# Predicted effects of mutations in a minibinder for a DUF1471 domain-containing protein

The target is a DUF1471 domain-containing protein from Bacteroidota, and the binder is a 64-residue minibinder.

Target sequence: MGDQLPASTQVDVYYAEKDVAKKYKVIGHIYTSTAVNANKVKEAILTKAKAVGADGVIILGIKTTGGGNEVETVQQADAIKYTKE

Starting binder sequence: DDFEYVFKFTAENGTEFILYMRRSDDDDGEYRAKVTVRRNGREITAYFRTEEEALRFVSEVLAQ

Computed backbone of the complex, before any changes:
Amino acid sequence: MGDQLPASTQVDVYYAEKDVAKKYKVIGHIYTSTAVNANKVKEAILTKAKAVGADGVIILGIKTTGGGNEVETVQQADAIKYTKE
Amino acid sequence: DDFEYVFKFTAENGTEFILYMRRSDDDDGEYRAKVTVRRNGREITAYFRTEEEALRFVSEVLAQ
Repeated sequence: MGDQLPASTQVDVYYAEKDVAKKYKVIGHIYTSTAVNANKVKEAILTKAKAVGADGVIILGIKTTGGGNEVETVQQADAIKYTKE
Repeated sequence: DDFEYVFKFTAENGTEFILYMRRSDDDDGEYRAKVTVRRNGREITAYFRTEEEALRFVSEVLAQ
């Protein structure tokens, strides 16, 4: 019996906390660069969420970070794991 | 340098991961990804040849 790695194979996508019907806890916060393509950003979030062992992500929106001559756009999401109670 | 921010994950236990990817694609044998881990006020940086290896490292650290 080996230890199981925490990476998950299926990650559910939500767009608001109220949409999550299952009990859950937030295991962390995801910030992903959006420099290239909005459709690929969702795939990038899911790939990273799997790596951190999330059962789902709650998409929180895009933020502009930085100031002056340096501006960076990031996609925020909360990584969640479902709980059994 | 030519590493560019790609992904940050801030775990609720206080561990933070920042993934960077090399912008240029033309360097054979070079590390293409790096991860900075911050935990308990300490910081380390590890380099990987691929994003997949970097993400596996993140998974392994979180499993500890």

The structures and the outcomes reported here are all computed; no affinity has been measured.

## 1. Glu12→Ala

The mutation Glu12→Ala seems not to matter for predicted binding, and the starting design remains the parent. Binder residue 12 lies in the loop just after the first strand. In the parent, Glu12 packs against target Val26 and Ile27, hydrogen-bonds to target His29, and pairs backbone to backbone with Ile27. Ala12 keeps the backbone bond and the contact with Ile27 but loses the His29 bond and the Val26 contact. The likely reading is that the backbone bond, which does not depend on the side chain, matters more here than the carboxylate.

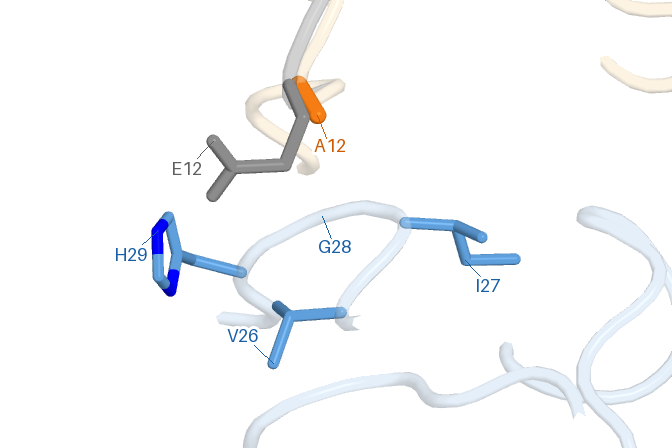
Close-up of Glu12→Ala, with the old side chain in gray, the new one in orange and target residues Val26, Ile27, Gly28 and His29 in blue. Throughout, dashed lines are the polar contacts of just the one model drawn; the text counts only contacts that most of the models share.

## 2. Phe9→Ile + Leu55→Glu

Following Phe9→Ile plus Leu55→Glu, the binder is predicted to bind the target far less tightly, so the parent is unchanged. Phe9, in the first strand, packs against target Gly28, His29, Ile30 and Val52. Leu55, on the binder's helix, packs against target Lys48 and Ala51. The model cannot place this variant with confidence, so its new contacts cannot be read. Both mutations remove hydrophobic contact: Ile is smaller than Phe and not aromatic, while Glu puts a charge where Leu met Ala51. That probably contributes, but the pair does not show which change costs more.

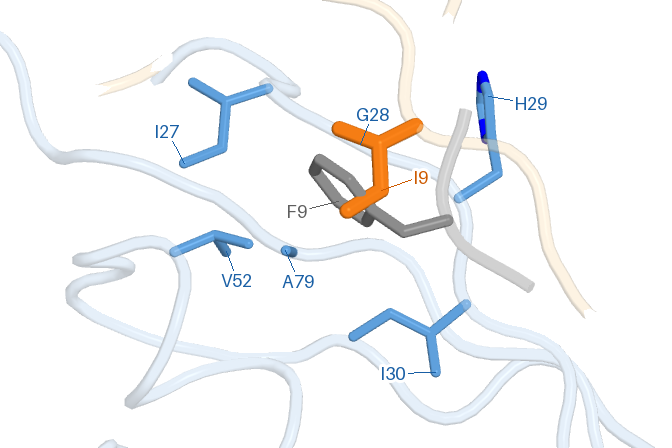
Close-up of Phe9→Ile, with target residues Ile27, Gly28, His29, Ile30, Val52 and Ala79.

## 3. Lys8→Ile + Phe9→Pro

With Lys8→Ile plus Phe9→Pro, predicted binding weakens greatly, and the parent stays in place. Both residues sit mid-strand. Lys8 pairs backbone to backbone with target Tyr31 and packs against it; Phe9 makes the broad hydrophobic contact with Gly28, His29, Ile30 and Val52. Again the variant has no reliable modelled position. Pro is a poor fit for a β-strand and lacks the aromatic ring of Phe, which is a plausible cause, although the change at residue 8 may add to the loss.

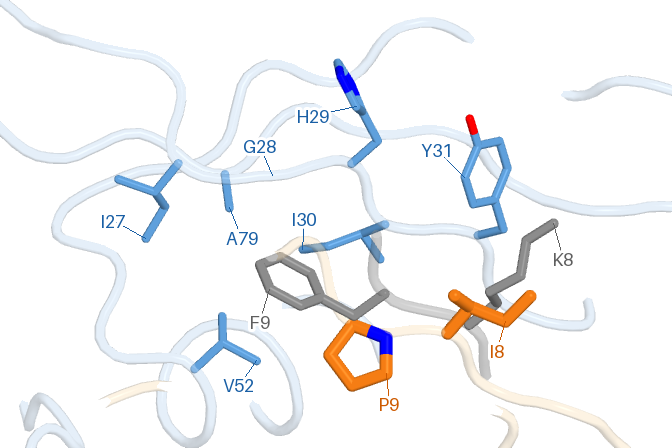
Close-up of Phe9→Pro and Lys8→Ile, with the variant laid onto the earlier design's pose and target residues Ile27, Gly28, His29, Ile30, Tyr31, Val52 and Ala79.

## 4. Phe9→Tyr + Thr10→Glu

Versus the parent, the Phe9→Tyr plus Thr10→Glu variant is probably the stronger binder, and it becomes the new parent. Tyr9 keeps every packing contact of Phe9 and adds a side-chain hydrogen bond to the backbone of target Ile27. Thr10, at the end of the strand, met the target only through a backbone pairing with His29. Glu10 retains that pairing, packs against His29 and Tyr31, and hydrogen-bonds to Tyr31. The added contacts may explain the gain, since a longer, polar side chain can reach more of the target than Thr does. The two mutations arrive together, so neither can be credited alone.

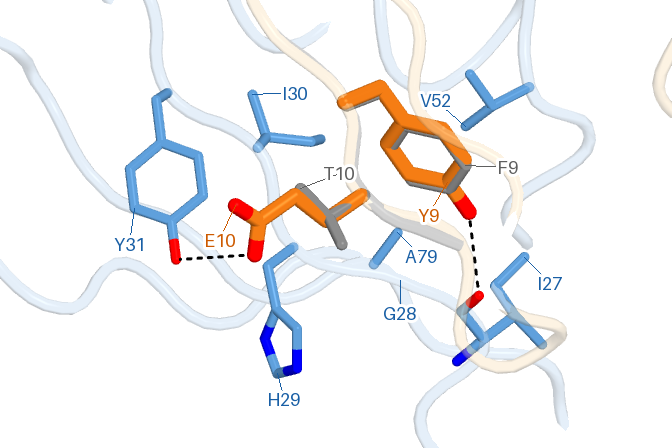
Close-up of Phe9→Tyr and Thr10→Glu, with target residues Ile27, Gly28, His29, Ile30, Tyr31, Val52 and Ala79.

## 5. Tyr5→Phe

The mutation Tyr5→Phe seems to help predicted binding, and the variant is carried forward as the parent. Residue 5 is near the start of the first strand. Tyr5 packs against target Ser33 and Val74, and its side chain hydrogen-bonds to the backbone of target Tyr31. Phe5 gives up that bond and keeps the packing. The gain therefore comes despite a lost hydrogen bond. One possible reason is that Phe, being less polar than Tyr, is easier to bury against the target.

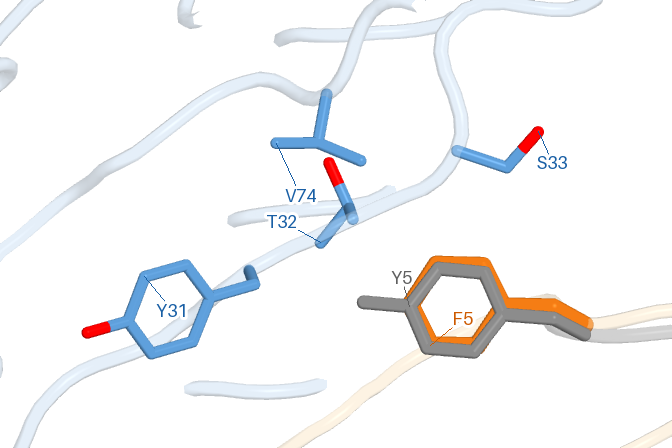
Close-up of Tyr5→Phe, with target residues Tyr31, Thr32, Ser33 and Val74.

## 6. Lys8→Arg

Following Lys8→Arg, the binder is expected to bind the target about as tightly as the parent, which is kept. Lys8 pairs with the backbone of target Tyr31 and packs against its side chain, and Arg8 does both as well. Both side chains are long and positively charged, so a near-neutral result is unsurprising.

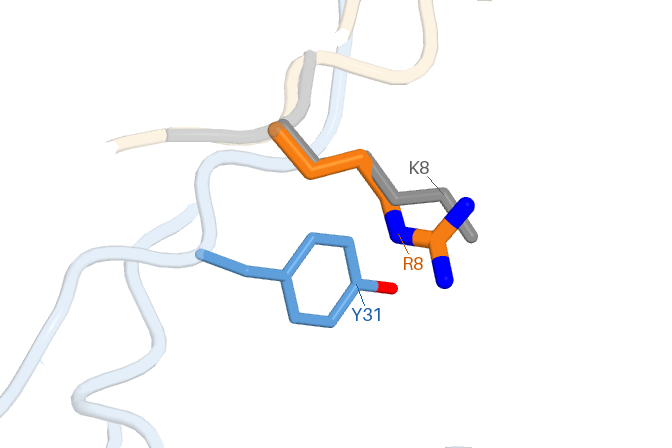
Close-up of Lys8→Arg, with target residue Tyr31.

## 7. Glu12→Ala

With Glu12→Ala, now made in a parent carrying Phe5, Tyr9 and Glu10, predicted binding holds steady, and that parent remains. Glu12 pairs with the backbone of target Ile27, packs against Ile27 and hydrogen-bonds to His29. Ala12 loses only the His29 bond. As in the starting design, that bond appears to contribute little overall, perhaps because the backbone pairing survives without it.

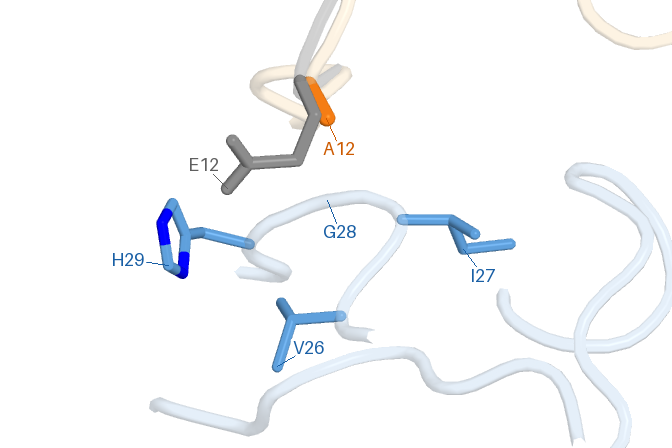
Close-up of Glu12→Ala, with target residues Val26, Ile27, Gly28 and His29.

## 8. Tyr9→Val + Ser59→Lys

Versus the parent, the Tyr9→Val plus Ser59→Lys variant is probably a far weaker binder, so it is set aside. Tyr9 packs against target Gly28, His29, Ile30 and Val52 and hydrogen-bonds to the backbone of Ile27. Ser59, on the helix, hydrogen-bonds through its side chain to the backbone of target Ala51. No trustworthy placement of the variant is available for comparison. Val has neither the aromatic ring nor the hydroxyl of Tyr, so much of the central contact is probably lost. The much larger, charged Lys may also do harm, and the pair cannot separate the two.

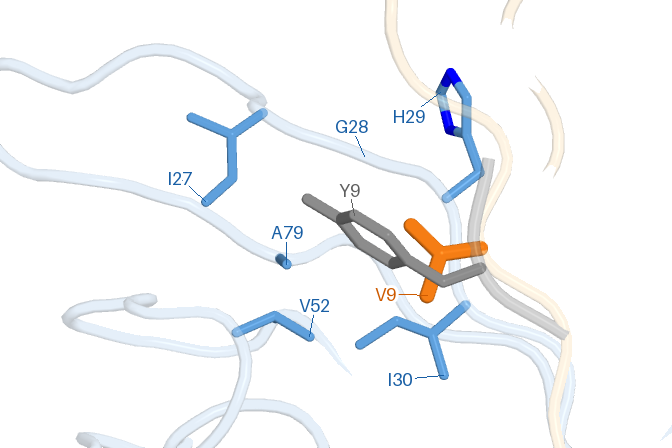
Close-up of Tyr9→Val, with target residues Ile27, Gly28, His29, Ile30, Val52 and Ala79.

## 9. Leu62→Trp

The mutation Leu62→Trp seems to hurt predicted binding, and the parent is retained. Leu62 lies near the end of the helix and packs against target Val52. Trp62 keeps that contact and adds a side-chain hydrogen bond to the Val52 backbone, while Ser59 gains a contact with target Ala51. On the other side of the ledger, Glu10 no longer packs against target His29. The contact count alone would not forecast a loss; a possible explanation is that the bulk of Trp disturbs a site that Leu already fills.

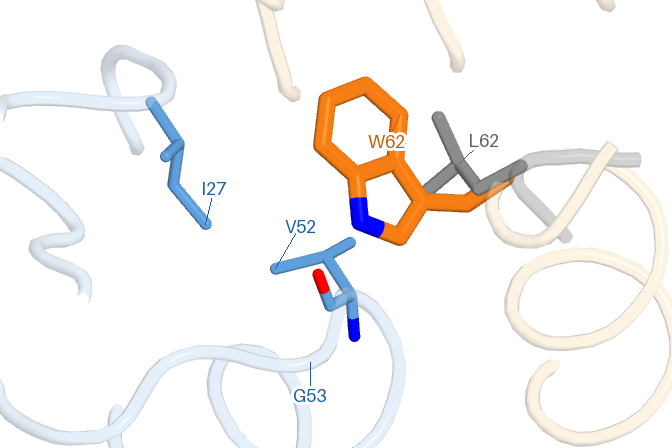
Close-up of Leu62→Trp, with target residues Ile27, Val52 and Gly53.

## 10. Lys8→Arg + Asn40→Gly

Following Lys8→Arg plus Asn40→Gly, the binder is predicted to bind about as tightly as the parent, which does not change. Arg8 keeps the backbone pairing with target Tyr31 and the packing against it, just as Lys8 does. Residue 40 is in a loop with no steady target contact, either as Asn or as Gly. With charge preserved at residue 8 and no contact at residue 40, little at the interface is altered.

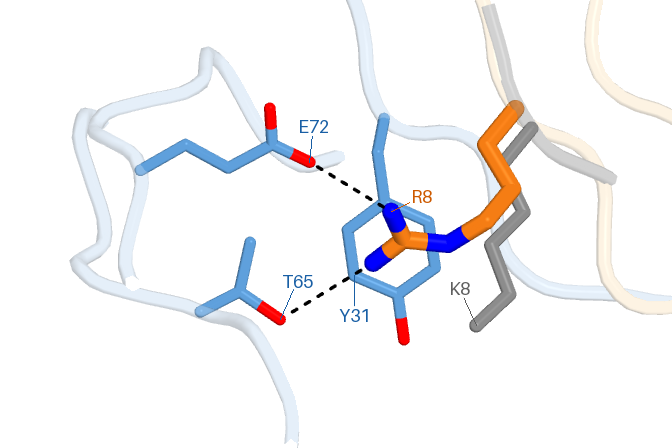
Close-up of Lys8→Arg, with target residues Tyr31, Thr65 and Glu72.

## 11. Phe5→Tyr + Tyr9→His

With Phe5→Tyr plus Tyr9→His, predicted binding weakens greatly, and the parent is kept. Phe5 packs against target Ser33 and Val74. Tyr9 packs against Gly28, His29, Ile30 and Val52 and bonds to the Ile27 backbone. The modelled complex is too uncertain to show what replaces these contacts. Restoring Tyr5 reverses a mutation that was favorable on its own, but the size of this loss suggests that His9 matters too: His is smaller and more polar than Tyr, and so less suited to a largely hydrophobic contact.

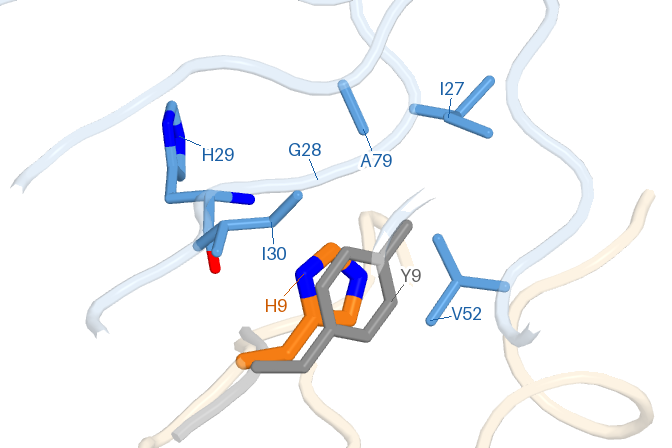
Close-up of Tyr9→His, with the variant laid onto the earlier design's pose and target residues Ile27, Gly28, His29, Ile30, Val52 and Ala79.

## 12. Lys8→Val + Leu19→Ile

Versus the parent, the Lys8→Val plus Leu19→Ile variant is probably the weaker binder, and it is not carried forward. Val8 still pairs with the backbone of target Tyr31 and packs against it. Leu19, in the second strand, has only a marginal contact with target Lys48, and Ile19 has none that persists. The listed contacts thus explain little. Losing the positive charge at residue 8, which Arg preserves, is one possible cause, but the change at residue 19 could share the blame.

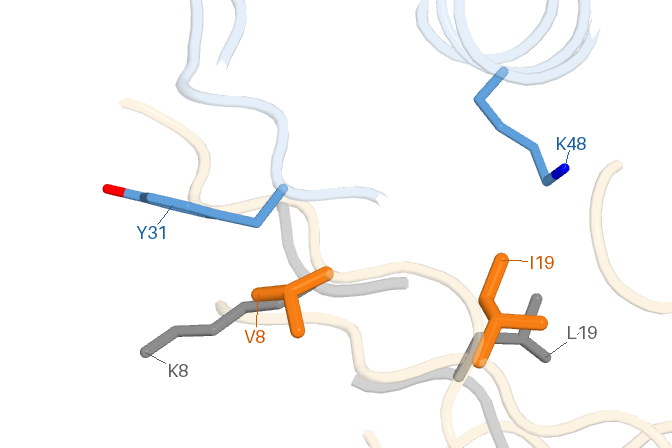
Close-up of Lys8→Val and Leu19→Ile, with target residues Tyr31 and Lys48.

## 13. Tyr9→Phe

The mutation Tyr9→Phe seems not to matter for predicted binding, so the parent stands. Phe9 packs against the same target residues as Tyr9, namely Gly28, His29, Ile30 and Val52, but loses the hydrogen bond to the Ile27 backbone. Binder Glu12 picks up a contact with target Val26. The shared aromatic ring probably does most of the work here. The result also suggests that the earlier gain from Tyr9 and Glu10 together did not rest on the Tyr hydroxyl alone.

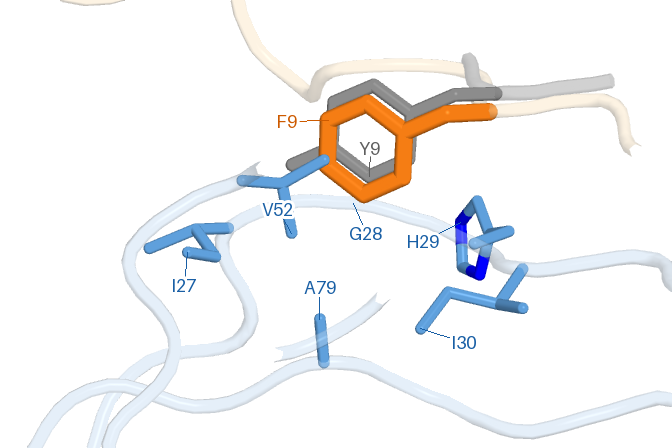
Close-up of Tyr9→Phe, with target residues Ile27, Gly28, His29, Ile30, Val52 and Ala79.

## 14. Asp1→Ser + Lys8→Arg

Following Asp1→Ser plus Lys8→Arg, the binder is predicted to bind the target more tightly, and this variant becomes the parent. Residue 1, at the flexible start of the chain, has no steady target contact before or after. Arg8 repeats the contacts of Lys8 with target Tyr31. Nothing in the contacts accounts for the gain. Lys8→Arg was neutral by itself, so Asp1→Ser or the combination may be responsible, but Asp1→Ser has not been tested alone.

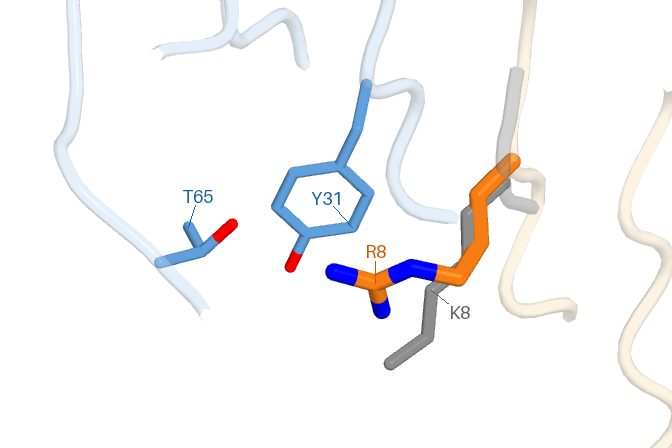
Close-up of Lys8→Arg, with target residues Tyr31 and Thr65.

## 15. Asp2→Asn + Arg32→Lys

With Asp2→Asn plus Arg32→Lys, predicted binding holds steady, and the parent is unchanged. Residue 2 is in the leading loop and residue 32 in the third strand; neither has a steady contact with the target before or after mutation. Asn removes a negative charge and Lys keeps a positive one, yet away from the interface these changes appear to have little influence.

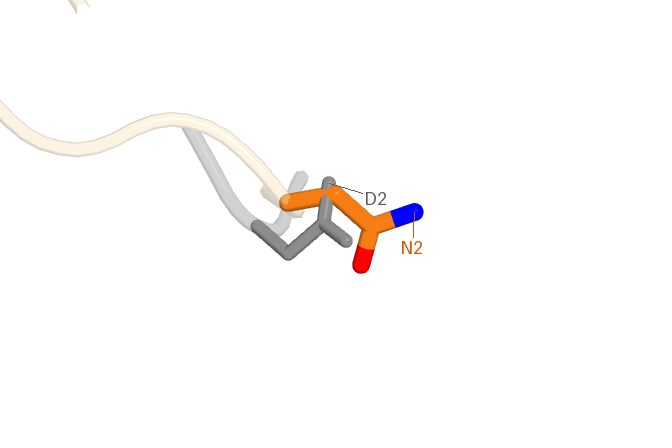
Close-up of Asp2→Asn, with no target residue close enough to be drawn.

## 16. Asn13→Asp + Asn40→Gly

Versus the parent, the Asn13→Asp plus Asn40→Gly variant is probably an equally good binder, and the parent is kept. Both positions are in loops, and neither side chain makes a steady target contact in either version. The added negative charge at residue 13 seems to be tolerated, plausibly because it lies outside the contact surface.

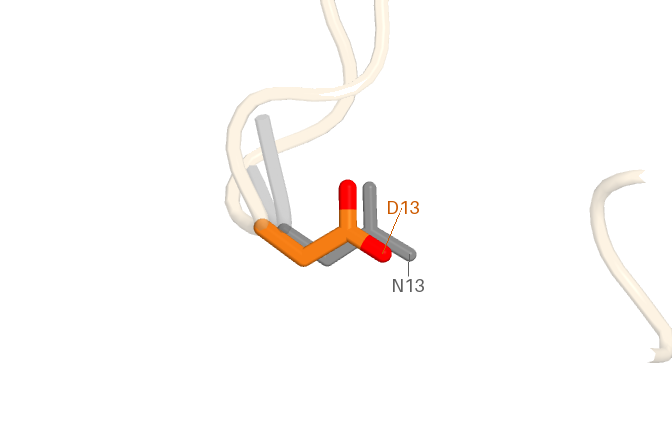
Close-up of Asn13→Asp, with no target residue close enough to be drawn.

## 17. Glu12→Met + Leu55→Tyr

The pair Glu12→Met plus Leu55→Tyr seems to hurt predicted binding, and the parent remains. Met12 keeps the backbone pairing with target Ile27 and packs against Val26, Ile27 and His29, but loses the hydrogen bond to His29. Tyr55 packs against target Thr47 and Ala51 and bonds to Lys48, where Leu55 packed against Ala51 alone. Meanwhile, the salt bridge between binder Glu51 and target Lys48 disappears. Losing that charge pairing may outweigh the new contacts, though the separate effects of Met12 and Tyr55 remain unknown.

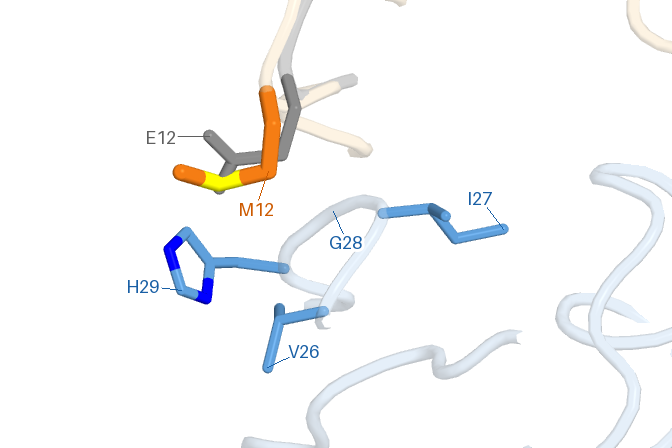
Close-up of Glu12→Met, with target residues Val26, Ile27, Gly28 and His29.

## Final design

The best design is the variant carrying Ser1, Phe5, Arg8, Tyr9 and Glu10. It is predicted to be a far stronger binder than the starting design, and its modelled interface is confident.

Final binder sequence: SDFEFVFRYEAENGTEFILYMRRSDDDDGEYRAKVTVRRNGREITAYFRTEEEALRFVSEVLAQ

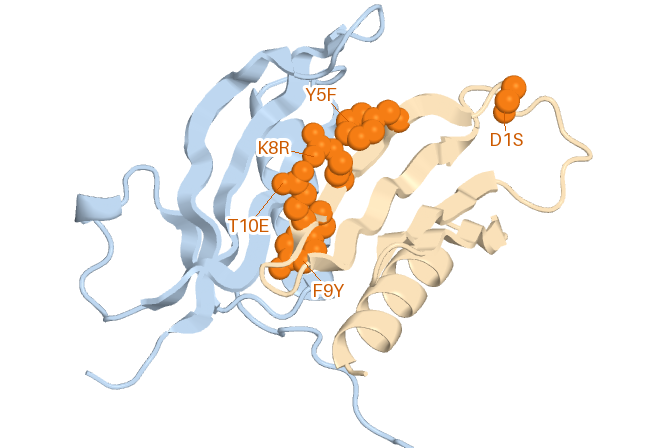
The whole final complex, with the target in pale blue, the binder in pale orange and the side chains that differ from the start as orange spheres.

## What this target wants from a binder

The predictions favor a binder strand laid along the target strand from Ile27 to Ser33, with a helix covering target Lys48, Ala51 and Val52. Binder residues 6, 8, 10 and 12 supply backbone hydrogen bonds, while residues 5, 7 and 9 supply hydrophobic packing.

Residue 9 is the clearest requirement: a large aromatic side chain, Phe or Tyr, facing target Gly28, His29, Ile30 and Val52. Ile, Pro, Val and His all appear in much weaker variants, though always beside a second mutation. At residue 5, Phe is favored over Tyr against Ser33 and Val74, even at the cost of a hydrogen bond. Residue 8 accepts either Lys or Arg beside Tyr31; uncharged replacements appear only in losing pairs. Glu10 is promising for its contacts with His29 and Tyr31, but its benefit has not been isolated.

At residue 12, Glu and Ala perform alike, so the side-chain bond to His29 seems dispensable. On the helix, Leu62 is preferred to the bulkier Trp. Leu55 and Ser59 are sensible to keep, since their replacements occur only in weaker pairs, and the salt bridge from Glu51 to target Lys48 looks worth preserving.

Above all, the predictions advise against giving up the aromatic side chain at residue 9, and against judging a mutation by its number of contacts: a lost hydrogen bond can be harmless, and a gained one can accompany weaker predicted binding.